# A minibinder against a putative alphaproteobacterial enzyme

The target was a putative enzyme from Alphaproteobacteria: MQLETERLILRPWQRQDRKPFAAINAEPDVVRYLNPLSDEQSNAMLDRIDLHFEDHGWGFWALEEKASGALIGMCGLAKVSPALPFAPAVEIGWRLSASRHGAGYAREAAERSLDFAFNDLKLDRIVSFTVPANSNSWGLMRRLGMNRIGEFDHPNLAEGHPLRRHVLYELRSSNGI

The starting design was a helical minibinder of 64 residues: MSELIKQLIKHLEETKEASKTKTKKERRQVMREVFALFDKYGPEFYGVPEVMRAINDILEELNK

Predicted structure:
């Protein structure tokens, strides 16, 4: 399934996306609040995303910029791991090449993803989470209308890990969003 | 290395070998099971080089 915005195509991933996405996942400014990924780890992430699309028909989309045809990042929806304390839930997330930061692309893709979540999937709520230091990311969550509802420790990170504590945001459907 | 980690690595290696004769559809199901296992035991196994190598090796096989 493919979605569209004014400037973006949100599409399933293709084999040729693997190299450019691995490059995005190696950019220091992109992974400032995440661990950088090796090529193998980036490909494993896409394998997991492809399985989500196979299972549900939606997922974290590849973001293609219409003007250039370039892959510029990822944005979309995923069922959260059952290990998370607020599961079951559907999360929204985004990750863009640093060269495309500050142009409103993440908001544009996220708004389209939220429209799909509430109007096509008929979901009652969407969550998003990041580390507290990543103010650009939770700032976008707030501009999307999400409310901070708590904190949690990410179960995939060991006790004491500097990125373990996350802030949790939520947006509920209000019929007519 | 803990006995649980040794058992996990052995399981992943055996699963990789068994997957060489599986269909593409069956390999995709094995892949779902590998990721479910990682989610269940992630904190104990994340960053253990031998486990991560075994996971990468089986993912490479499953994508053939």
């Amino acid at each position: 399934m493919q979605l569209e915005t004014e400037r973006l195509i949100l599409r399933p991933w293709q084999r040729q996306d693997r190299k450019p996405f691995a490059a995005i996942n190696a950019e220091p400014d992109v992974v400032r609040y995440l661990n950088p990924l090796s090529d193998e780890q980036s490909n494993a992430m896409l394998d997991r995303i492809d399985l989500h699309f196979e299972d549900h028909g939606w997922g974290f989309w590849a973001l293609e910029e219409k003007a250039s045809g370039a892959l510029i990042g990822m944005c979309g929806l995923a069922k959260v791991s059952p290990a998370l304390p607020f599961a079951p839930a559907v999360e929204i997330g985004w990750r863009l090449s640093a060269s495309r930061h500050g142009a409103g692309y993440a908001r544009e893709a996220a708004e389209r993803s939220l429209d799909f979540a509430f109007n096509d999937l008929k979901l009652d709520r969407i969550v998003s989470f990041t580390v507290p230091a990543n103010s650009n990311s939770w700032g976008l969550m707030r501009r999307l209308g999400m409310n901070r509802i708590g904190e949690f420790d990410h179960p995939n990170l060991a006790e004491g890990h500097p990125l373990r504590r996350h802030v949790l945001y939520e947006l509920r459907s209000s019929n007519g969003i | 290395m803990s006995e649980l980690i040794k058992q996990l690595i052995k399981h992943l290696e055996e699963t990789k070998e068994a997957s060489k004769t599986k269909t593409k559809k069956e390999r995709r199901q094995v892949m779902r099971e590998v990721f479910a296992l990682f989610d269940k035991y992630g904190p104990e196994f994340y960053g253990v080089p031998e486990v991560m190598r075994a996971i990468n090796d089986i993912l490479e096989e499953l994508n053939k």

The site combined a helical stretch of the target, from Glu40 to Asp55, with loops around Pro82 and Pro155. From the binder's second helix, Arg28, Met31, Arg32 and Phe35 gathered around target Leu51. Both arginines formed salt bridges with target Glu54, Arg32 also reached target Asp55, and binder Asp39 paired with target Arg48. Further along, binder Pro43, Leu59 and Asn63 met target Pro155, Ala44 and Asp47, respectively.

Each variant was made from, and compared with, the best design so far, called the parent sequence. All structures and effects on binding came from a model's assessment of the interface, and none was measured.

## The second helix and its neighbours

The first variant combined R32L with P43Y, and predicted binding was far weaker. The binder no longer had a reliable placement on the target. Leucine could not reproduce the salt bridges from Arg32 to target Glu54 and Asp55, which was a plausible cause, although the bulky tyrosine near target Pro155 may have contributed.

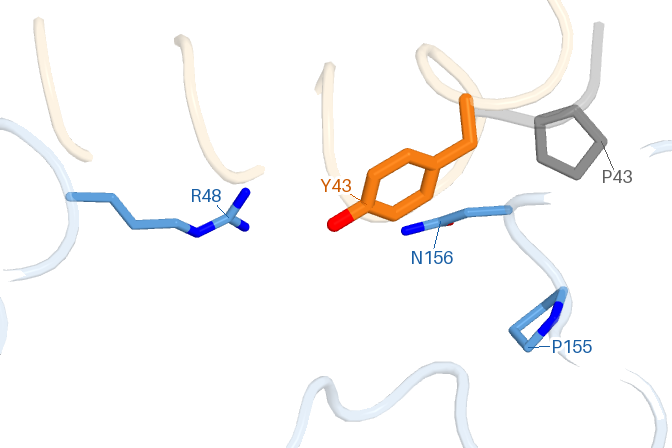
P43Y is overlaid on the parent's pose near target Arg48, Pro155 and Asn156, with the old side chain gray, the new one orange and target residues blue. Here and below, any dashes link polar atoms that lie close in one sampled model; the text follows the consensus of the predictions, so the two can differ.

With R27K and P43E, the modelled interaction stayed about the same, and the parent sequence was kept. Neither arginine nor lysine at binder position 27 had a steady partner, while the glutamate exchanged proline's contact with target Pro155 for one with Ala158. Proline therefore seemed dispensable at position 43.

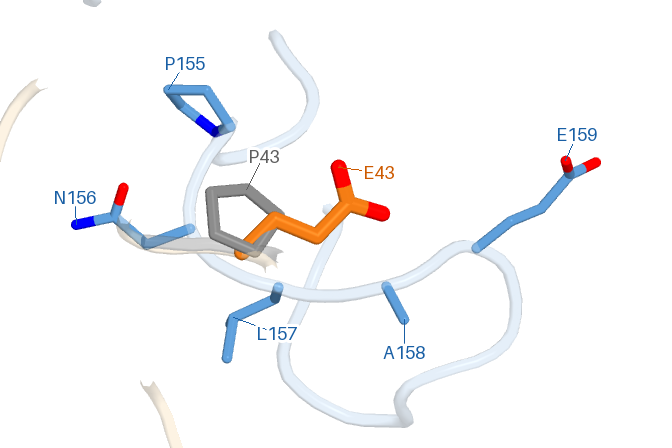
P43E is shown beside the target loop from Pro155 to Glu159.

R32Q with D39E made predicted binding far weaker, and no dependable pose emerged. Glutamine was polar but lacked the charge that had complemented target Glu54 and Asp55. Glutamate kept the charge suited to target Arg48, though its extra length might have spoiled the geometry.

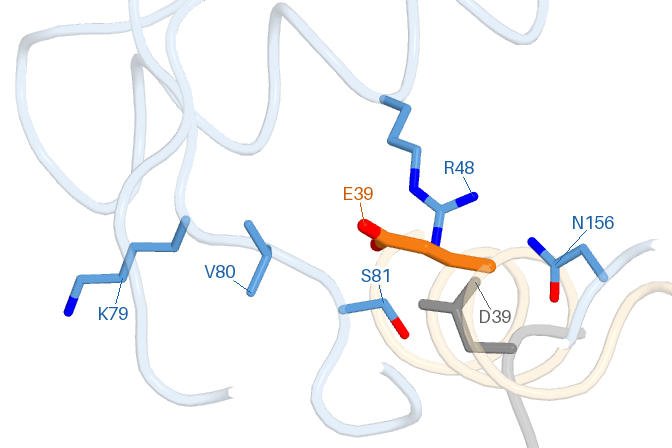
D39E is overlaid on the parent's pose near target Arg48 and Ser81.

Next came D39R and Y46R, and the modelled interaction got weaker. Binder Tyr46 had only grazed target Asn35 and Asn156, whereas Asp39 had paired with target Arg48. Setting arginine against arginine probably brought repulsion, but the variant's placement was too uncertain to show this.

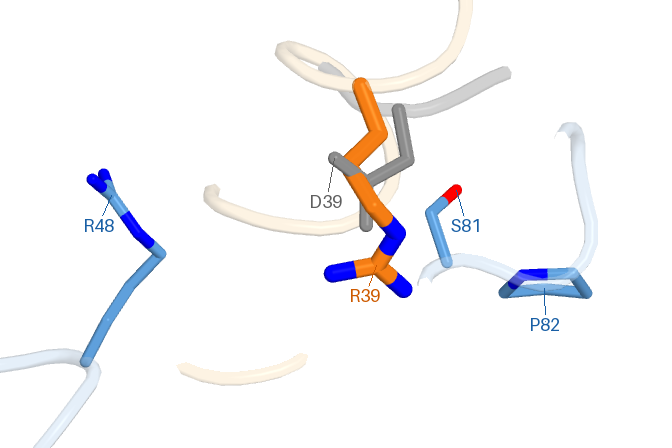
D39R is shown with target Arg48, Ser81 and Pro82.

When Y46R was paired with F35Y, predicted binding was far weaker, again without a trustworthy pose. Binder Phe35 had rested against target Asp47, Arg48 and Leu51. Burying an added hydroxyl there could have been costly, though its effect was not separated from that of the arginine.

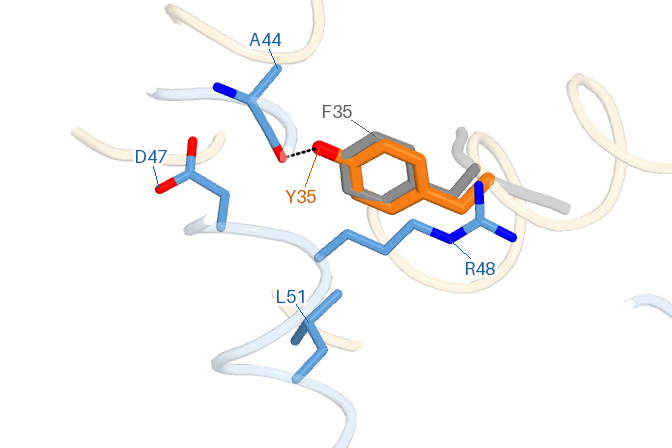
F35Y is shown among target Ala44, Asp47, Arg48 and Leu51.

M31V and F35H together greatly weakened the modelled interaction, leaving the binder's position unresolved. Both original side chains had covered target Asp47 and Leu51. A short, branched valine and a smaller, more polar histidine presumably offered too little hydrophobic surface for that patch.

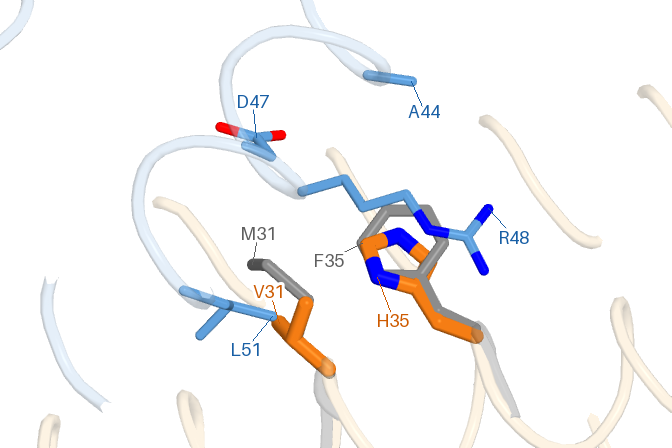
M31V and F35H are overlaid on the parent's pose near target Asp47, Arg48 and Leu51.

## The Glu40 patch and the Pro155 loop

The variant carrying F38V and N56L had far stronger predicted binding and became the parent sequence. Binder Asn56 had only brushed target Glu40, but leucine lay against both Glu40 and Gln41. Binder Arg53 also gained a salt bridge to Glu40, although binder Glu60 drew close to that same negative charge. Val38 skimmed target Arg48, whereas Phe38 had made no lasting contact. The leucine looked the likelier contributor, since even polar residues have carbon stems that a hydrophobic side chain can cover.

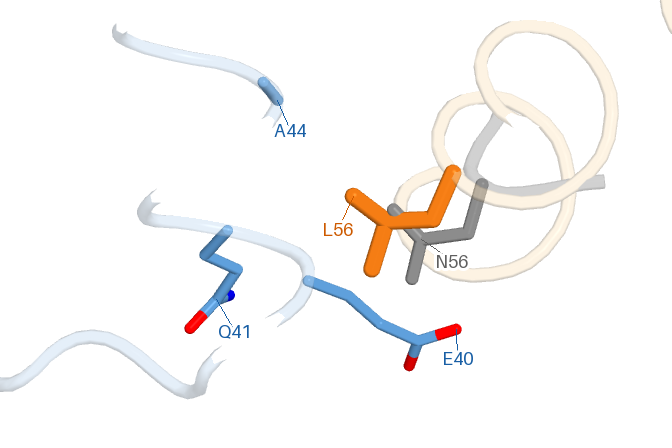
N56L is shown with target Glu40, Gln41 and Ala44.

With G42P and P43Q, the modelled interaction got stronger, and both replacements were carried forward. Gly42 had scarcely reached target Asn156, while proline settled against Pro155 and Asn156. Gln43 replaced a simple packing contact with hydrogen bonds to the backbone of target Pro155 and Leu157, and binder Asp39 gained a hydrogen bond to target Ser81. Moving the proline one place earlier may have preserved local rigidity while freeing position 43 for polar bonding.

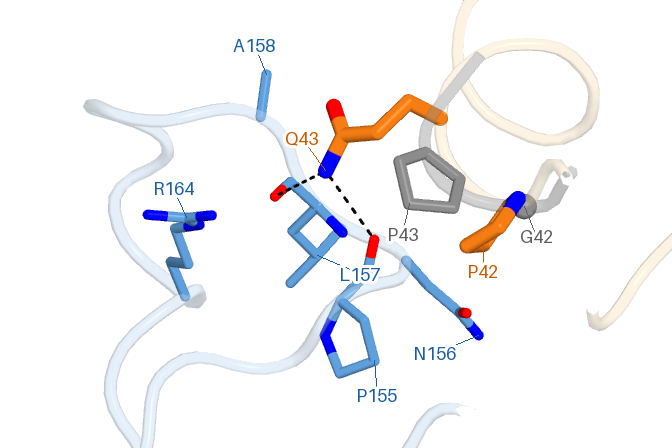
G42P and P43Q are shown with target Pro155, Asn156, Leu157 and Ala158.

Predicted binding was weaker with F35T and N63R. Threonine still met target Arg48 but lost the ring's contacts with Asp47 and Leu51. Arg63 turned a hydrogen bond to target Asp47 into a salt bridge, yet approached the like charge of target Arg18. The bond from binder Asp39 to target Ser81 also disappeared. The new salt bridge apparently could not offset these costs.

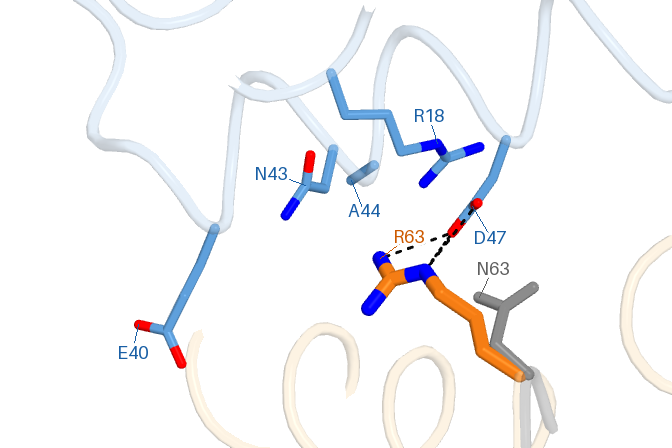
N63R is shown with target Arg18, Asn43 and Asp47.

P42L with L56Y weakened the modelled interaction. Leu42 kept contact with target Asn156 but gave up Pro155, while Tyr56 met target Glu40 and Gln41, as leucine had. Binder Tyr46 gained contact with target Ala158, but binder Asp39 lost target Ser81 and Pro82, and binder Gln43 lost its bond to target Leu157. A poorer fit against the loops was a reasonable explanation, with either replacement possibly responsible.

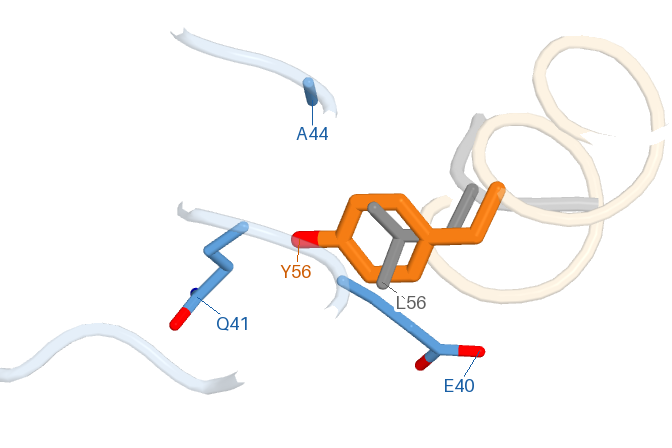
L56Y is shown beside target Glu40, Gln41 and Ala44.

Y46H and M52T left predicted binding essentially unchanged and were not retained. Histidine kept the contact that Tyr46 by then made with target Asn156 and added a hydrogen bond. Threonine, like methionine, hardly reached target Gln41. The extra bond may merely have replaced one with water.

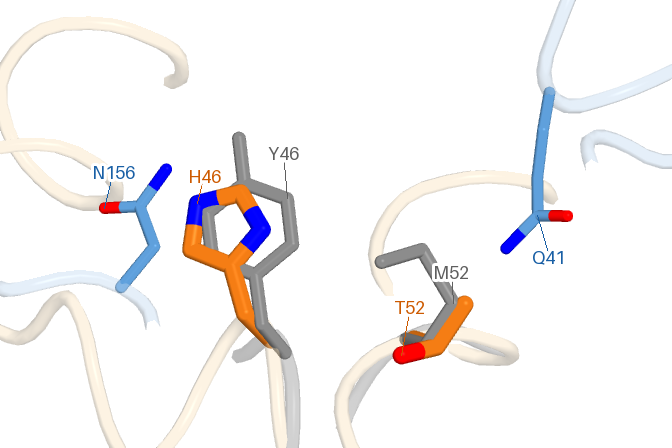
Y46H and M52T are shown with target Asn156 and Gln41.

For M52S with L56N, the modelled interaction got weaker. The restored asparagine touched target Glu40 but not Gln41, which instead met binder Ser52 and Phe45. Further away, binder Met31 lost target Asp47, and binder Arg32 lost its salt bridge to target Glu54. This fitted a preference for leucine at position 56, without isolating it.

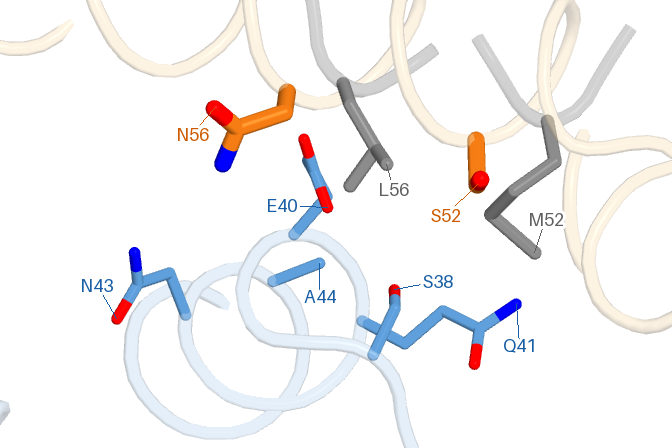
M52S and L56N are shown near target Glu40, Gln41 and Ala44.

## Along the target helix, from Ala44 to Asp55

Combining R32P with N63K made predicted binding far weaker. Proline lost the arginine's contacts with target Leu51, Glu54 and Asp55, and probably distorted the binder's helix. Lys63 formed a salt bridge with target Asp47 in place of the hydrogen bond, but sat near the positive target Arg18. The whole binder shifted, and its Met31, Gln43 and Leu56 also lost contacts.

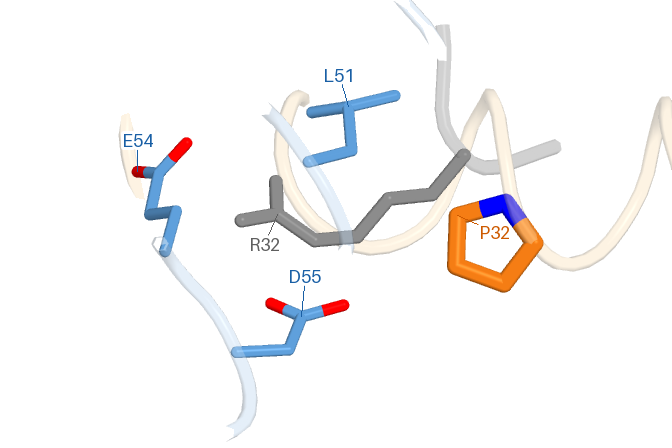
R32P is shown with target Leu51, Glu54 and Asp55.

The modelled interaction became far weaker with Q43M and L59R, and the binder could not be placed with confidence. Methionine's side chain could not donate glutamine's hydrogen bonds to the target backbone. Arginine brought length and charge to the spot where leucine had covered the small, nonpolar target Ala44. Either mismatch could have mattered.

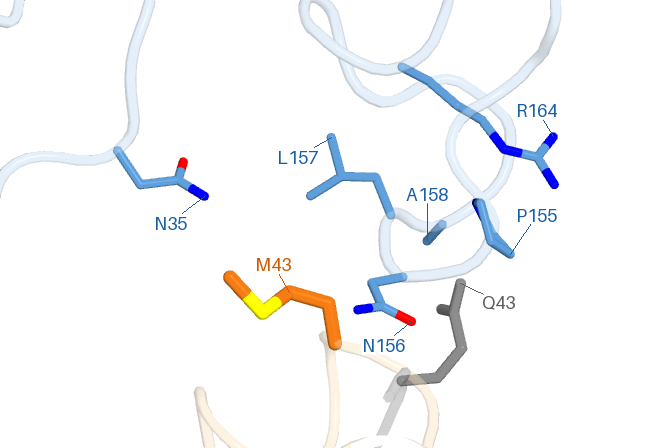
Q43M is shown near target Pro155, Asn156 and Leu157.

I5S and I55F gave stronger predicted binding, and both entered the parent sequence. Binder position 5 had no steady contact before or after. Ile55 had also lacked one, but phenylalanine reached target Ala44. The larger ring probably filled space beside that small side chain, though an indirect effect of the serine remained possible.

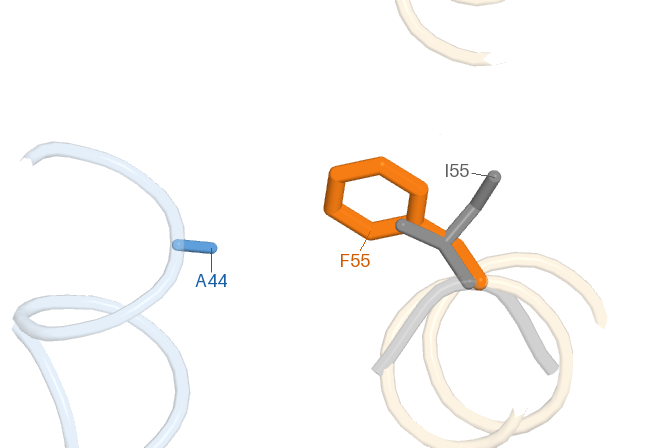
I55F is shown with target Ala44.

With R28P and D39V, predicted binding was far weaker. Pro28 still touched target Glu54, but the salt bridge and the contact with target Leu51 were gone. Valine stayed against target Pro82 while losing aspartate's salt bridge to Arg48 and hydrogen bond to Ser81. Lost charge pairing and a proline in the helix were both plausible causes.

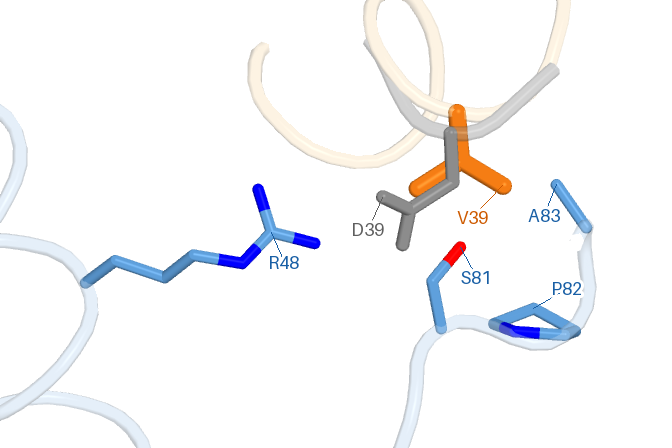
D39V is shown with target Arg48, Ser81, Pro82 and Ala83.

## The interface as a whole

The best design carried I5S, F38V, G42P, P43Q, I55F and N56L, and its predicted binding was far stronger than that of the start.

Its sequence was: MSELSKQLIKHLEETKEASKTKTKKERRQVMREVFALVDKYPQEFYGVPEVMRAFLDILEELNK

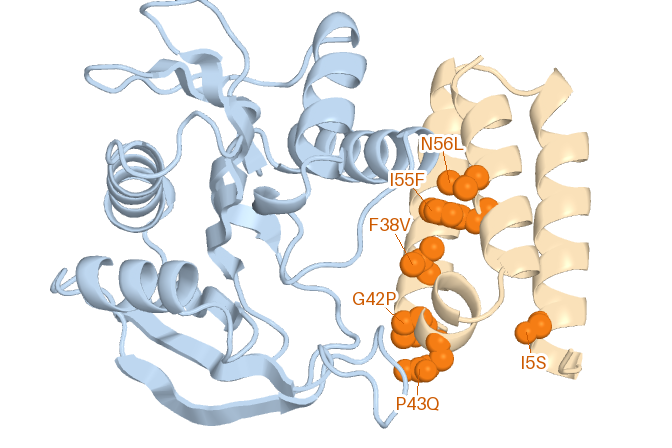
The final complex is shown with the target pale blue, the binder pale orange and side chains that differ from the start as orange spheres.

Because replacements came in pairs, the preferences at single positions remained inferences. On the binder's second helix, the predictions favored hydrophobic Met31 and Phe35 against target Leu51, arginines at 28 and 32 facing the target's acidic Glu54 and Asp55 patch, and aspartate at 39 for target Arg48 and Ser81. Against the target's Pro155 loop, they favored proline at 42 and a hydrogen-bond donor, glutamine, at 43, with tyrosine or histidine tolerated at 46.

On the fourth helix, the favored arrangement put hydrophobic Phe55 and Leu59 over target Ala44, and Leu56 along target Glu40 and Gln41. Binder Arg53 and Asn63 supplied polar links to target Glu40 and Asp47, respectively. The predictions argued against removing or reversing the charges at binder positions 28, 32 and 39, putting proline in the second helix, making positions 31 or 35 smaller or more polar, and placing positive charges at 59 or 63.